Student: The target is an archaeal retroviral-like aspartic protease: MGIIKEKIEIIGMRKSKRISALFDSGAYRNYIRKKFEDGDRTEDIGFHVFEGTHRAILANGDIAMGERVRFKEVRIKERCVNEPSFVIMENLIEDVIIGVELMQKLGVTLDIPNEKICIRSITHD

The starting antibody Fv, numbered sequentially along its heavy (H:) and light (L:) chains, is: VH: QVQLVQSGAEVKKPGSSVKVSCKASGGTSNNYIMSWVRQAPGQGLEYLGEVLLKNGLTNYNKKFKGRVTITADKSTSTAYMELSSLRSEDTAVYYCARSPSYDNPPASHGEYWGQGTMVTVSS VL: DVVMTQSPLSLPVTLGQPASISCRSSQSVDDILHPSGVNWFQQRPGQSPRRLIYKISNRDSGVPDRFSGSGSGTDFTLKISRVEAEDVGVYYCMQSTEETDTFGQGTKLEIK

Structure prediction before any mutation:
């Protein structure tokens, strides 16, 4: 069973943070832990937009309620997405989980045997 | 043992509001979801919305968004559902139901239901 | 929105015989969610609903083992291996989405 983690950069209103993210094709939404393993907090990055309360359905079918926010940008291996949306969770097993929503926008596919991501080539910026 | 006790039956005029309470006893945790579900006479079940007691976050059925307000008072383990601009089709039994949140197992397992509150809207 | 369709809506059963209730969720491309799993509720005459099954196949505490749930994708089933008199009532399936909980129409189980 492969676990795919890559470093990403999340750019917010206050600062940028380089952080390990789990890529999970079993999740649609993107999730971010309220307090990271290193002690920093998601609010310290600074939200670009606060979207309010969100009801999330987790991969195991559990219902969770969190706050949905957008950052200014997320970057992965020279690719970026503007205004990515994340659901803030207090008890998340990873600091960041990237779901299908963001993987599709980034052109990311999963190479599960080699435990890495693959980024699709694009013909323009 | 967790018990949910709801406020008593209400008779209301169209255009008014109703506020139903649901008090939990026998549990110790505020880490649970309190949902509101109604049942019109002879009809099935319909979800109105919910609140997570520990932090007051809510979710509403968009059919009722703008008319339903759900709140919680965690110090008394009580949730409230207020329905405004009442119509005759709002006549129903209103139930509260409690279930655990994903992120912390509750002191008691399973889901619990209140006894129901009959709300009659008549002109 | 997800629509949950139950079949049958009326289910007369002889005591001691098995019963089976079907629930199908609608298939919408706008529902790119992991299934929350289907929950099953029993409502006896004059009583509040009671959850029997959560997340497709898990029985709640105190629910007899003659009740079982199964299914995947869009098709889900509640089975009662041997119907008893106390099983009379209306049975509802339910699925959660990001926006709402959606109940089936109900299946009225009666002893014939």
């Amino acid at each position: 069973m492969g676990i795919i983690k890559e470093k990403i950069e999340i750019i917010g209103m206050r600062k940028s943070k380089r952080i390990s993210a789990l890529f999970d094709s079993g999740a649609y939404r993107n999730y971010i832990r309220k307090k990271f393993e290193d002690g920093d907090r998601t609010e310290d990055i600074g939200f670009h937009v606060f979207e309010g309360t969100h009801r999330a359905i987790l991969a195991n079918g559990d219902i969770a309620m969190g706050e949905r926010v957008r950052f200014k940008e997320v970057r992965i291996k020279e690719r970026c997405v503007n205004e990515p949306s994340f659901v803030i969770m207090e008890n998340l097993i990873e600091d960041v989980i990237i779901g299908v929503e963001l993987m599709q926008k980034l052109g990311v596919t999963l190479d599960i045997p080699n435990e890495k991501i693959c980024i699709r080539s694009i013909t323009h910026d | 043992q967790v018990q949910l006790v709801q406020s008593g039956a209400e008779v209301k005029k169209p255009g008014s509001s109703v506020k139903v309470s649901c008090k939990a006893s026998g549990g110790t945790s505020n880490n649970y979801i309190m949902s509101w579900v109604r049942q019109a006479p002879g009809q099935g079940l319909e979800y109105l919305g919910e609140v997570l007691l520990k932090n007051g976050l809510t979710n509403y059925n968009k059919k009722f968004k703008g008319r339903v307000t759900i709140t919680a008072d965690k110090s008394t383990s009580t949730a409230y559902m207020e329905l405004s601009s009442l119509r005759s089709e709002d006549t129903a039994v209103y139930y509260c139901a409690r279930s655990p949140s994903y992120d912390n197992p509750p002191a008691s397992h399973g889901e619990y239901w209140g006894q129901g509150t009959m709300v009659t809207v008549s002109s | 929105d997800v629509v949950m369709t139950q079949s049958p809506l009326s289910l007369p059963v002889t005591l001691g015989q098995p019963a089976s209730i079907s629930c199908r969720s609608s298939q919408s491309v706008d529902d790119i969610l992991h299934p929350s799993g289907v929950n099953w509720f029993q409502q006896r005459p004059g009583q509040s609903p009671r959850r029997l099954i959560y997340k497709i196949s898990n029985r709640d505490s105190g629910v007899p083992d003659r009740f079982s749930g199964s299914g995947s994708g869009t098709d889900f089933t509640l089975k009662i291996s041997r119907v008893e008199a106390e099983d009379v009532g209306v049975y509802y399936c339910m699925q959660s989405t990001e926006e709402t909980d959606t109940f089936g129409q109900g299946t009225k189980l009666e002893i014939k």

Tutor: All structures and binding outcomes here are computational predictions, not measurements.

Student: I'm deciding whether to order H:D103G/L:D101G. Does it bind better or worse than the start?

Tutor: Far worse, by prediction. H:Asp103 rests against target Asn91, and L:Asp101 forms a salt bridge with target Arg55. Glycine removes both side chains, and no reliable pose emerges. Either mutation could be responsible.

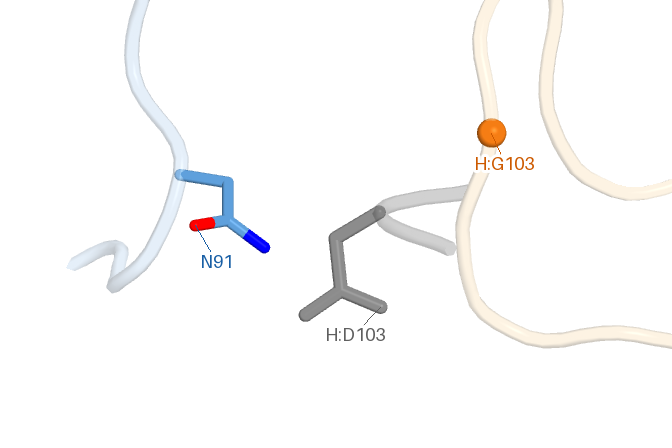
H:D103G overlaid on the starting pose near target Asn91, with the old side chain gray, the new residue orange and the target blue. Throughout, dashed lines are the polar contacts of just the one model drawn; the text follows the consensus of the predictions, so the two can differ.

Student: Does H:Y102G/L:P35N make the association less stable?

Tutor: Yes, much less stable in the model. H:Tyr102 lies against target Leu58, Ala64 and Met89 and hydrogen-bonds to the Asn91 backbone, while L:Pro35 only grazes target Gly61. The candidate's placement is uncertain, but losing the ring probably matters more.

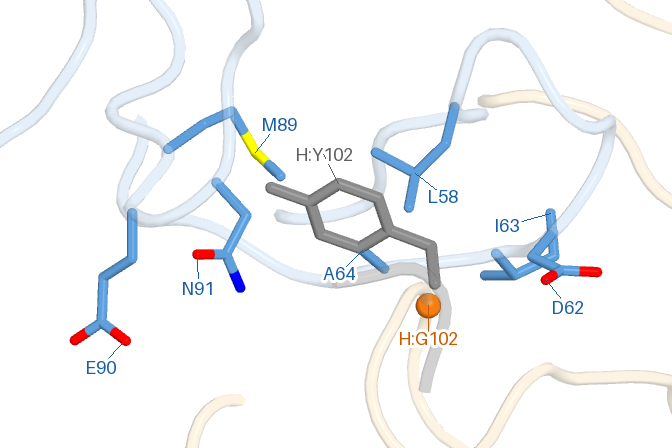
H:Y102G beside target Leu58, Ala64, Met89 and Asn91.

Student: Does L:L33A hurt binding?

Tutor: No, it greatly helps predicted binding. The leucine has no lasting contact, whereas alanine sits against target Tyr28. Neighboring L:Ile32 gains target Gly26, Ala27 and Val100, though L:Ser96 leaves target Ile63. A smaller side chain may let CDR-L1 settle closer. This becomes the parent sequence.

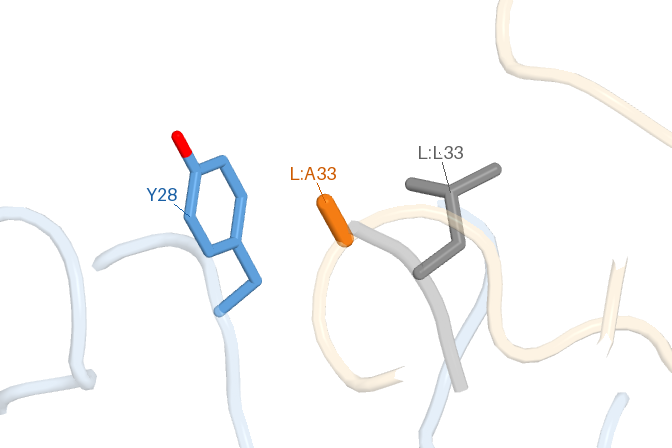
L:L33A beside target Tyr28.

Student: Is H:L52I/L:E98R worse at binding than the parent sequence?

Tutor: Yes, it is predicted to be far worse, with no dependable pose. H:Leu52 touches target Met65, while L:Glu98 pairs with target Arg29 and hydrogen-bonds to His54. Reversing that charge plausibly causes repulsion, though the isoleucine may contribute.

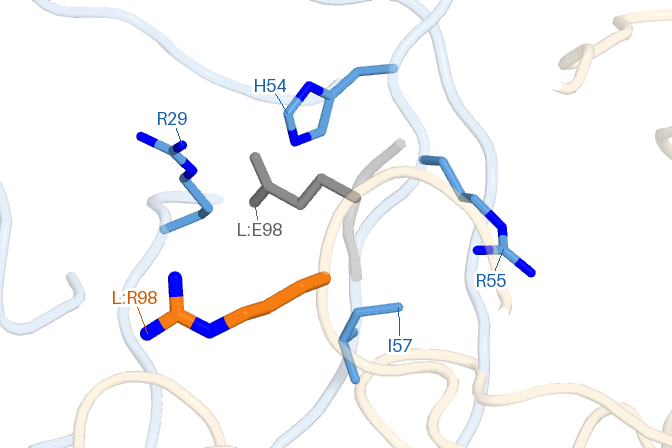
L:E98R overlaid on the parent pose near target Arg29, His54 and Arg55.

Student: Would H:N59P bind better or worse?

Tutor: Worse; predicted binding drops. The asparagine in CDR-H2 leans on target Arg55, and proline keeps that contact while adding Met65. The contacts don't explain the loss.

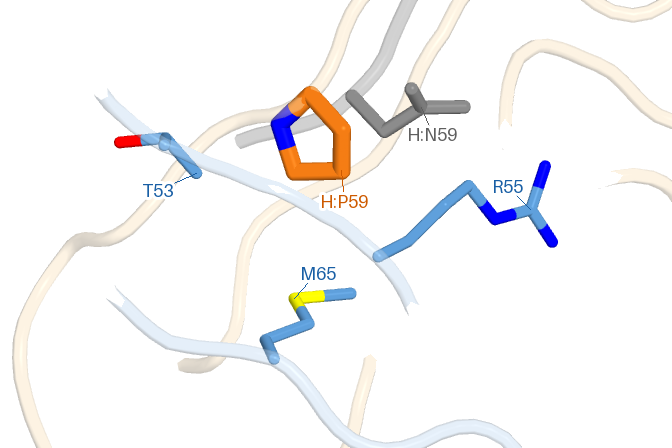
H:N59P beside target Thr53, Arg55 and Met65.

Student: Does L:I32M/L:D101L destabilize the association?

Tutor: Yes, modelled stability falls sharply, and the pose is unresolved. L:Ile32 fits against target Gly26, Ala27, Tyr28 and Val100, a fit methionine may disturb. Leucine, being uncharged, cannot replace the salt bridge from L:Asp101 to target Arg55.

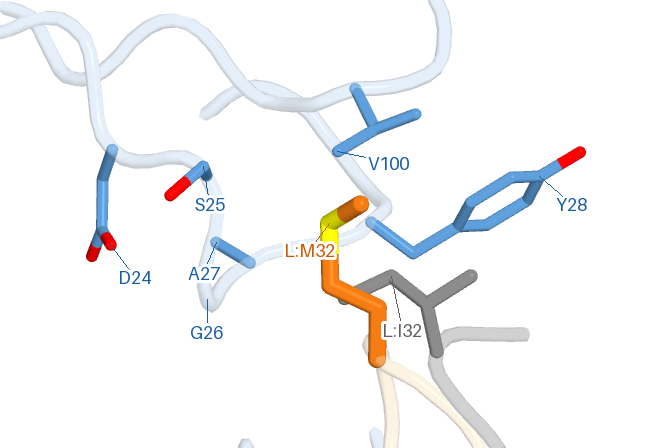
L:I32M overlaid on the parent pose near target Gly26, Ala27, Tyr28 and Val100.

Student: Does L:D101Y alone hurt binding?

Tutor: Yes, it badly hurts predicted binding, leaving no trustworthy pose. This isolates the CDR-L3 aspartate that pairs with target Arg55. Tyrosine removes the charge and adds bulk, so the site appears to prefer a small acid.

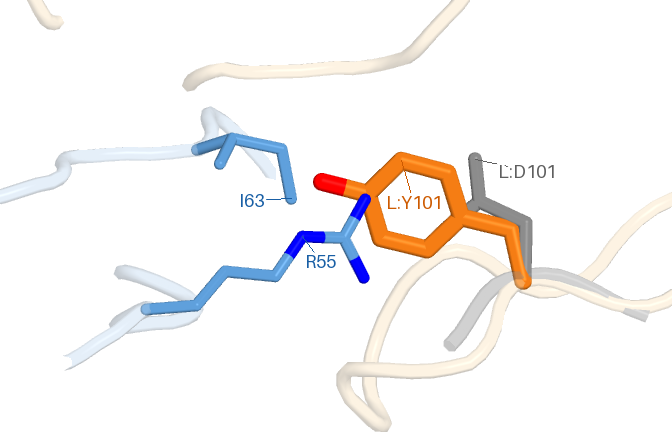
L:D101Y overlaid on the parent pose near target Arg55 and Ile63.

Student: Is H:I33F a worse binder than the parent sequence?

Tutor: Yes, far worse in the prediction. This CDR-H1 isoleucine nestles against target Ile63 and Met65, and with phenylalanine the antibody cannot be placed reliably. The ring is hydrophobic too, but may be too large.

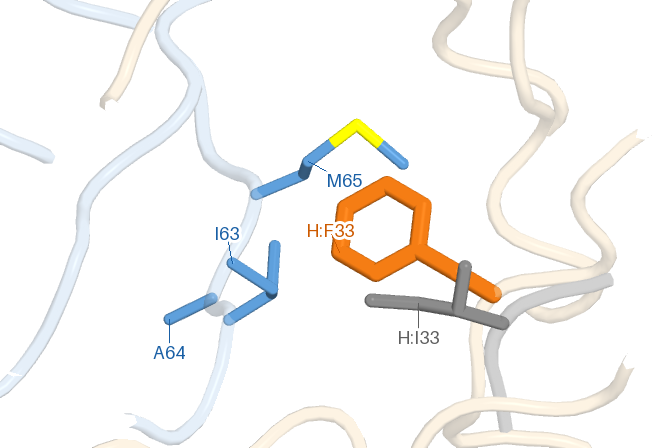
H:I33F overlaid on the parent pose near target Ile63, Ala64 and Met65.

Student: If I order H:I33N instead, is binding better or worse?

Tutor: Neither; it is expected to be about the same. Asparagine only brushes target Ile63 and Met65, suggesting that avoiding bulk matters more here than hydrophobic contact. The parent sequence keeps isoleucine.

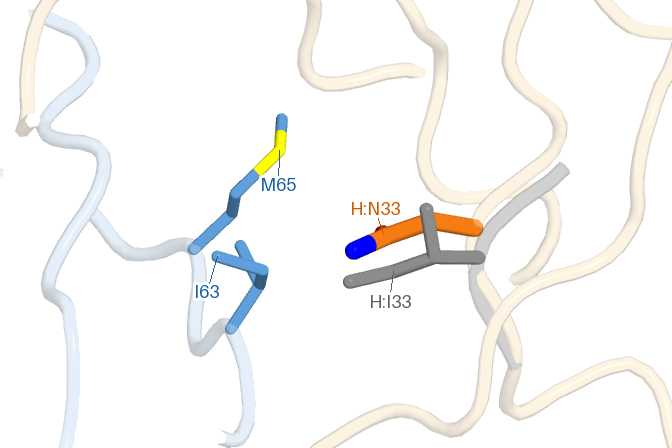
H:I33N beside target Ile63 and Met65.

Student: Does H:Y102V/L:D101W make the complex less stable?

Tutor: Yes, computed stability drops greatly. H:Tyr102 covers target Leu58, Met89 and Leu92. Valine keeps only Leu58, adding Ala64 and a backbone hydrogen bond with Ile63. Tryptophan gives up the salt bridge and hardly reaches target Arg55, which trades a hydrogen bond with the L:Thr100 backbone for one with L:Ser96. Both mutations could be costly.

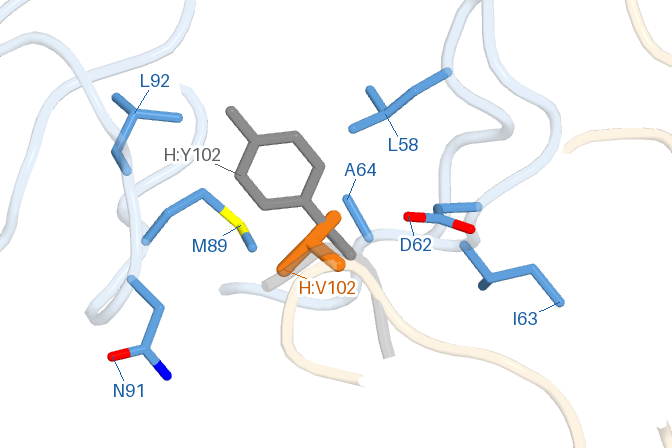
H:Y102V beside target Leu58, Ala64, Met89 and Leu92.

Student: Does H:T58I/L:A33Y harm binding?

Tutor: Yes, severely in the model, which finds no convincing pose. H:Thr58 merely skims target Thr53 and Met65, while L:Ala33 contacts target Tyr28. Crowding by tyrosine would fit alanine's advantage over leucine, but this candidate doesn't separate the mutations.

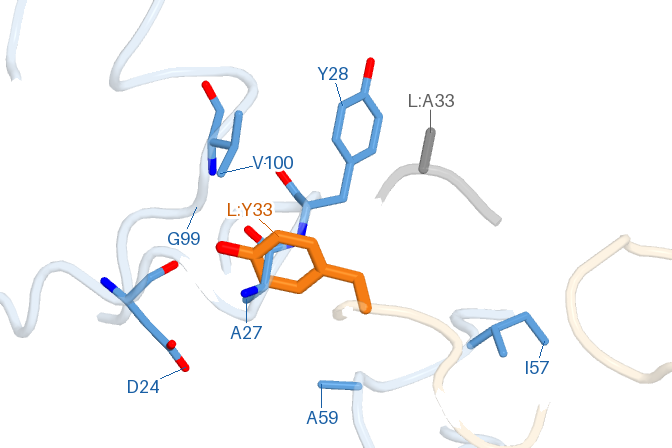
L:A33Y overlaid on the parent pose near target Ala27, Tyr28 and Val100.

Student: Is H:S101P/L:E99R worse than the parent sequence?

Tutor: Yes, predicted binding is far worse, and the pose is uncertain. H:Ser101 scarcely meets target Ile63, as does L:Glu99 target Arg55, so lost contacts explain little. Proline might distort CDR-H3, or the new arginine might repel target Arg55.

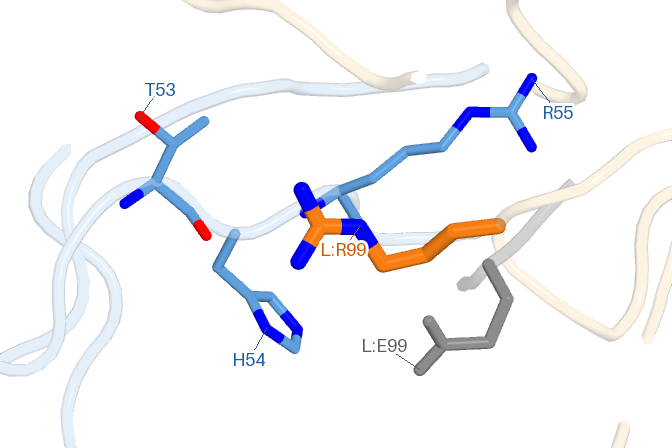
L:E99R overlaid on the parent pose near target Thr53, His54 and Arg55.

Student: I'm considering H:N59E. Does it bind better or worse?

Tutor: Worse; computed binding falls. Glutamate lies against target Arg55 as asparagine does, but forms no salt bridge. That arginine already pairs with H:Glu50 and L:Asp101, so another acid may concentrate too much negative charge.

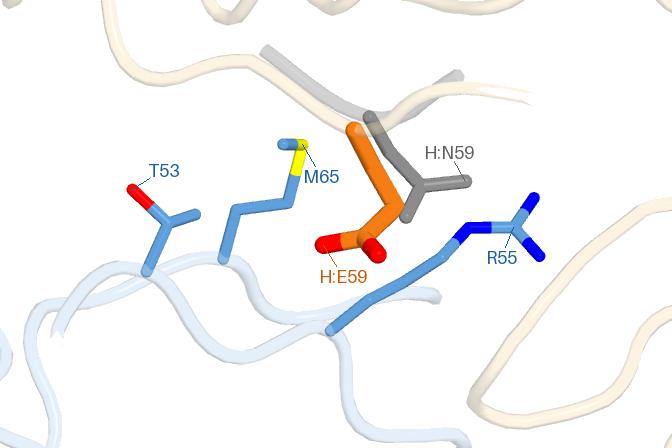
H:N59E beside target Thr53, Arg55 and Met65.

Student: Does H:D103G/L:G37V make the association less stable?

Tutor: No, it is predicted to become more stable. Glycine gives up the aspartate's hydrogen bond and most of its contact with target Asn91, but H:Asn31 now bonds to that residue. L:Val37 reaches target Gly61, where the original glycine has no consistent partner. H:Lys54 gains packing against target Glu90 and H:Ser101 bonds to the target Ile63 backbone, while L:Glu98 leaves target Arg55. Neither mutation can be credited alone, and both enter the parent sequence.

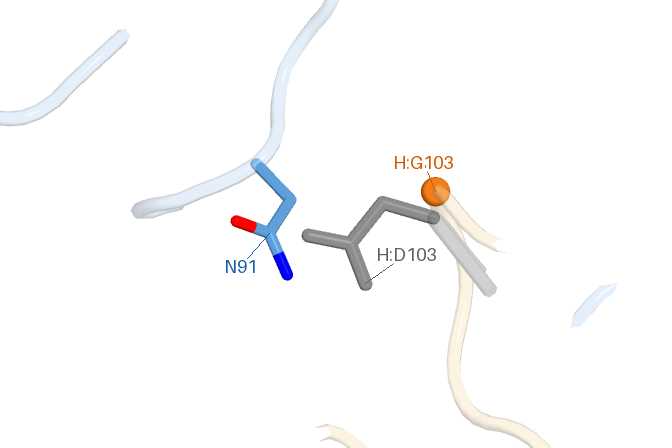
H:D103G beside target Asn91.

Student: Does L:P35Y/L:E98N hurt binding?

Tutor: Yes, predicted binding suffers greatly. L:Pro35 touches target Ile57, and tyrosine adds Gly26, Ala27, Leu58 and Ala59. Asparagine bonds to the target Ile57 backbone but loses the glutamate's hold on Arg29 and His54. L:Ala33, H:Lys54 and H:Ser101 also lose contacts. The added surface apparently cannot compensate.

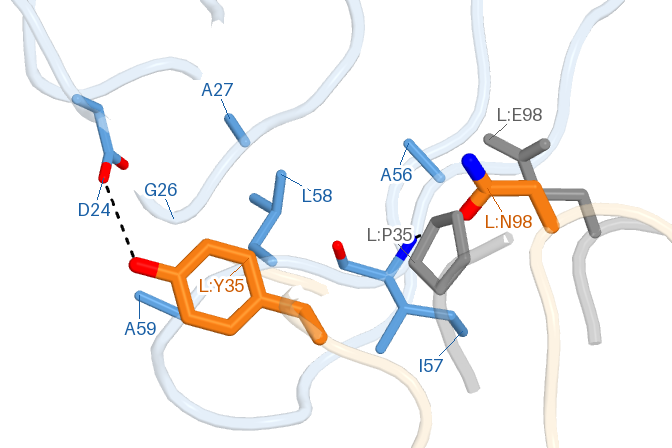
L:P35Y/L:E98N beside target Gly26, Ala27, Ile57, Leu58 and Ala59.

Student: Is H:Y102L worse at binding than the parent sequence?

Tutor: Yes, it is modelled as worse. Tyrosine spans target Leu58, Asp62, Met89, Asn91 and Leu92, with a backbone hydrogen bond to Ile63. Leucine reaches only target Ala64. H:Lys54 and H:Ser101 also lose hydrogen bonds, and L:Glu98 its packing against target Arg29. This patch seems to need the ring's breadth as well as its hydrophobicity.

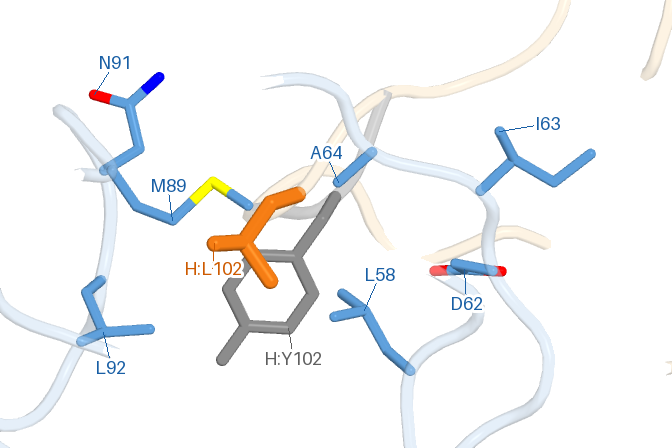
H:Y102L beside target Leu58, Ala64, Met89 and Leu92.

Student: Would H:L57D/L:T97N bind better or worse?

Tutor: Worse; expected binding drops. H:Leu57 lies across target Thr53, Met65, Gly66 and Glu67, while aspartate retains only Thr53, with a hydrogen bond. L:Asn97 preserves the backbone bond to target Arg55. H:Tyr102 gains target Ala64 and L:Glu98 a salt bridge to target Arg68, but H:Asn31 and H:Lys54 lose their bonds to target Asn91. Lost leucine packing is the likelier cause, though it isn't isolated.

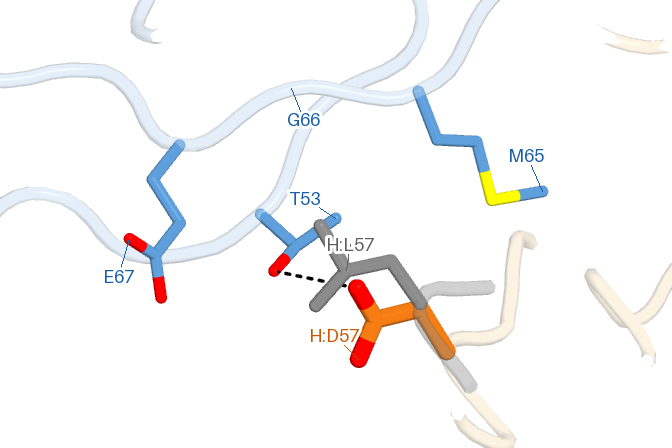
H:L57D beside target Thr53, Met65, Gly66 and Glu67.

Student: Which candidate is best overall?

Tutor: The one carrying H:D103G/L:L33A/L:G37V, predicted to bind far better than the start, with a confidently modelled interface: VH: QVQLVQSGAEVKKPGSSVKVSCKASGGTSNNYIMSWVRQAPGQGLEYLGEVLLKNGLTNYNKKFKGRVTITADKSTSTAYMELSSLRSEDTAVYYCARSPSYGNPPASHGEYWGQGTMVTVSS VL: DVVMTQSPLSLPVTLGQPASISCRSSQSVDDIAHPSVVNWFQQRPGQSPRRLIYKISNRDSGVPDRFSGSGSGTDFTLKISRVEAEDVGVYYCMQSTEETDTFGQGTKLEIK

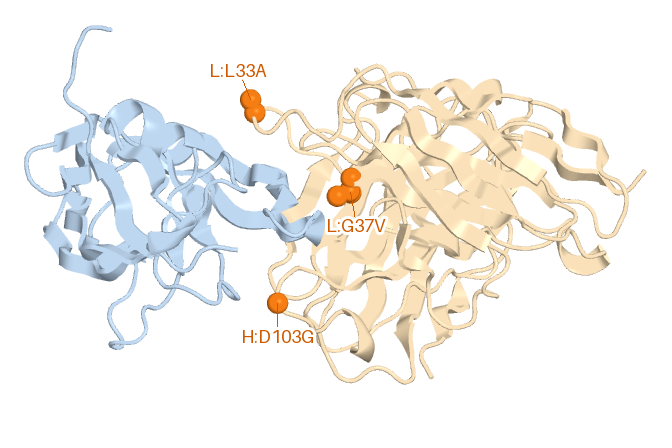
The final complex, with the target pale blue, the binder pale orange and the side chains that differ from the start as orange spheres.

Student: What does this target want from a binder?

Tutor: The predictions favor acids paired with its arginines: L:Asp101 and H:Glu50 at target Arg55, and L:Glu98 at target Arg29. Of these, only L:Asp101 is changed on its own. They also favor a broad aromatic at H:102 over target Leu58, Met89 and Leu92, and probably a hydrophobic H:57 beside target Met65. A small residue suits L:33 against target Tyr28, and H:Gly103 and L:Val37 help as a pair.

They disfavor removing the acid at L:101, shrinking H:Tyr102, putting a ring at H:33, and placing proline or glutamate at H:59. Paired mutations also caution against arginine in CDR-L3 near the target's own positive charges.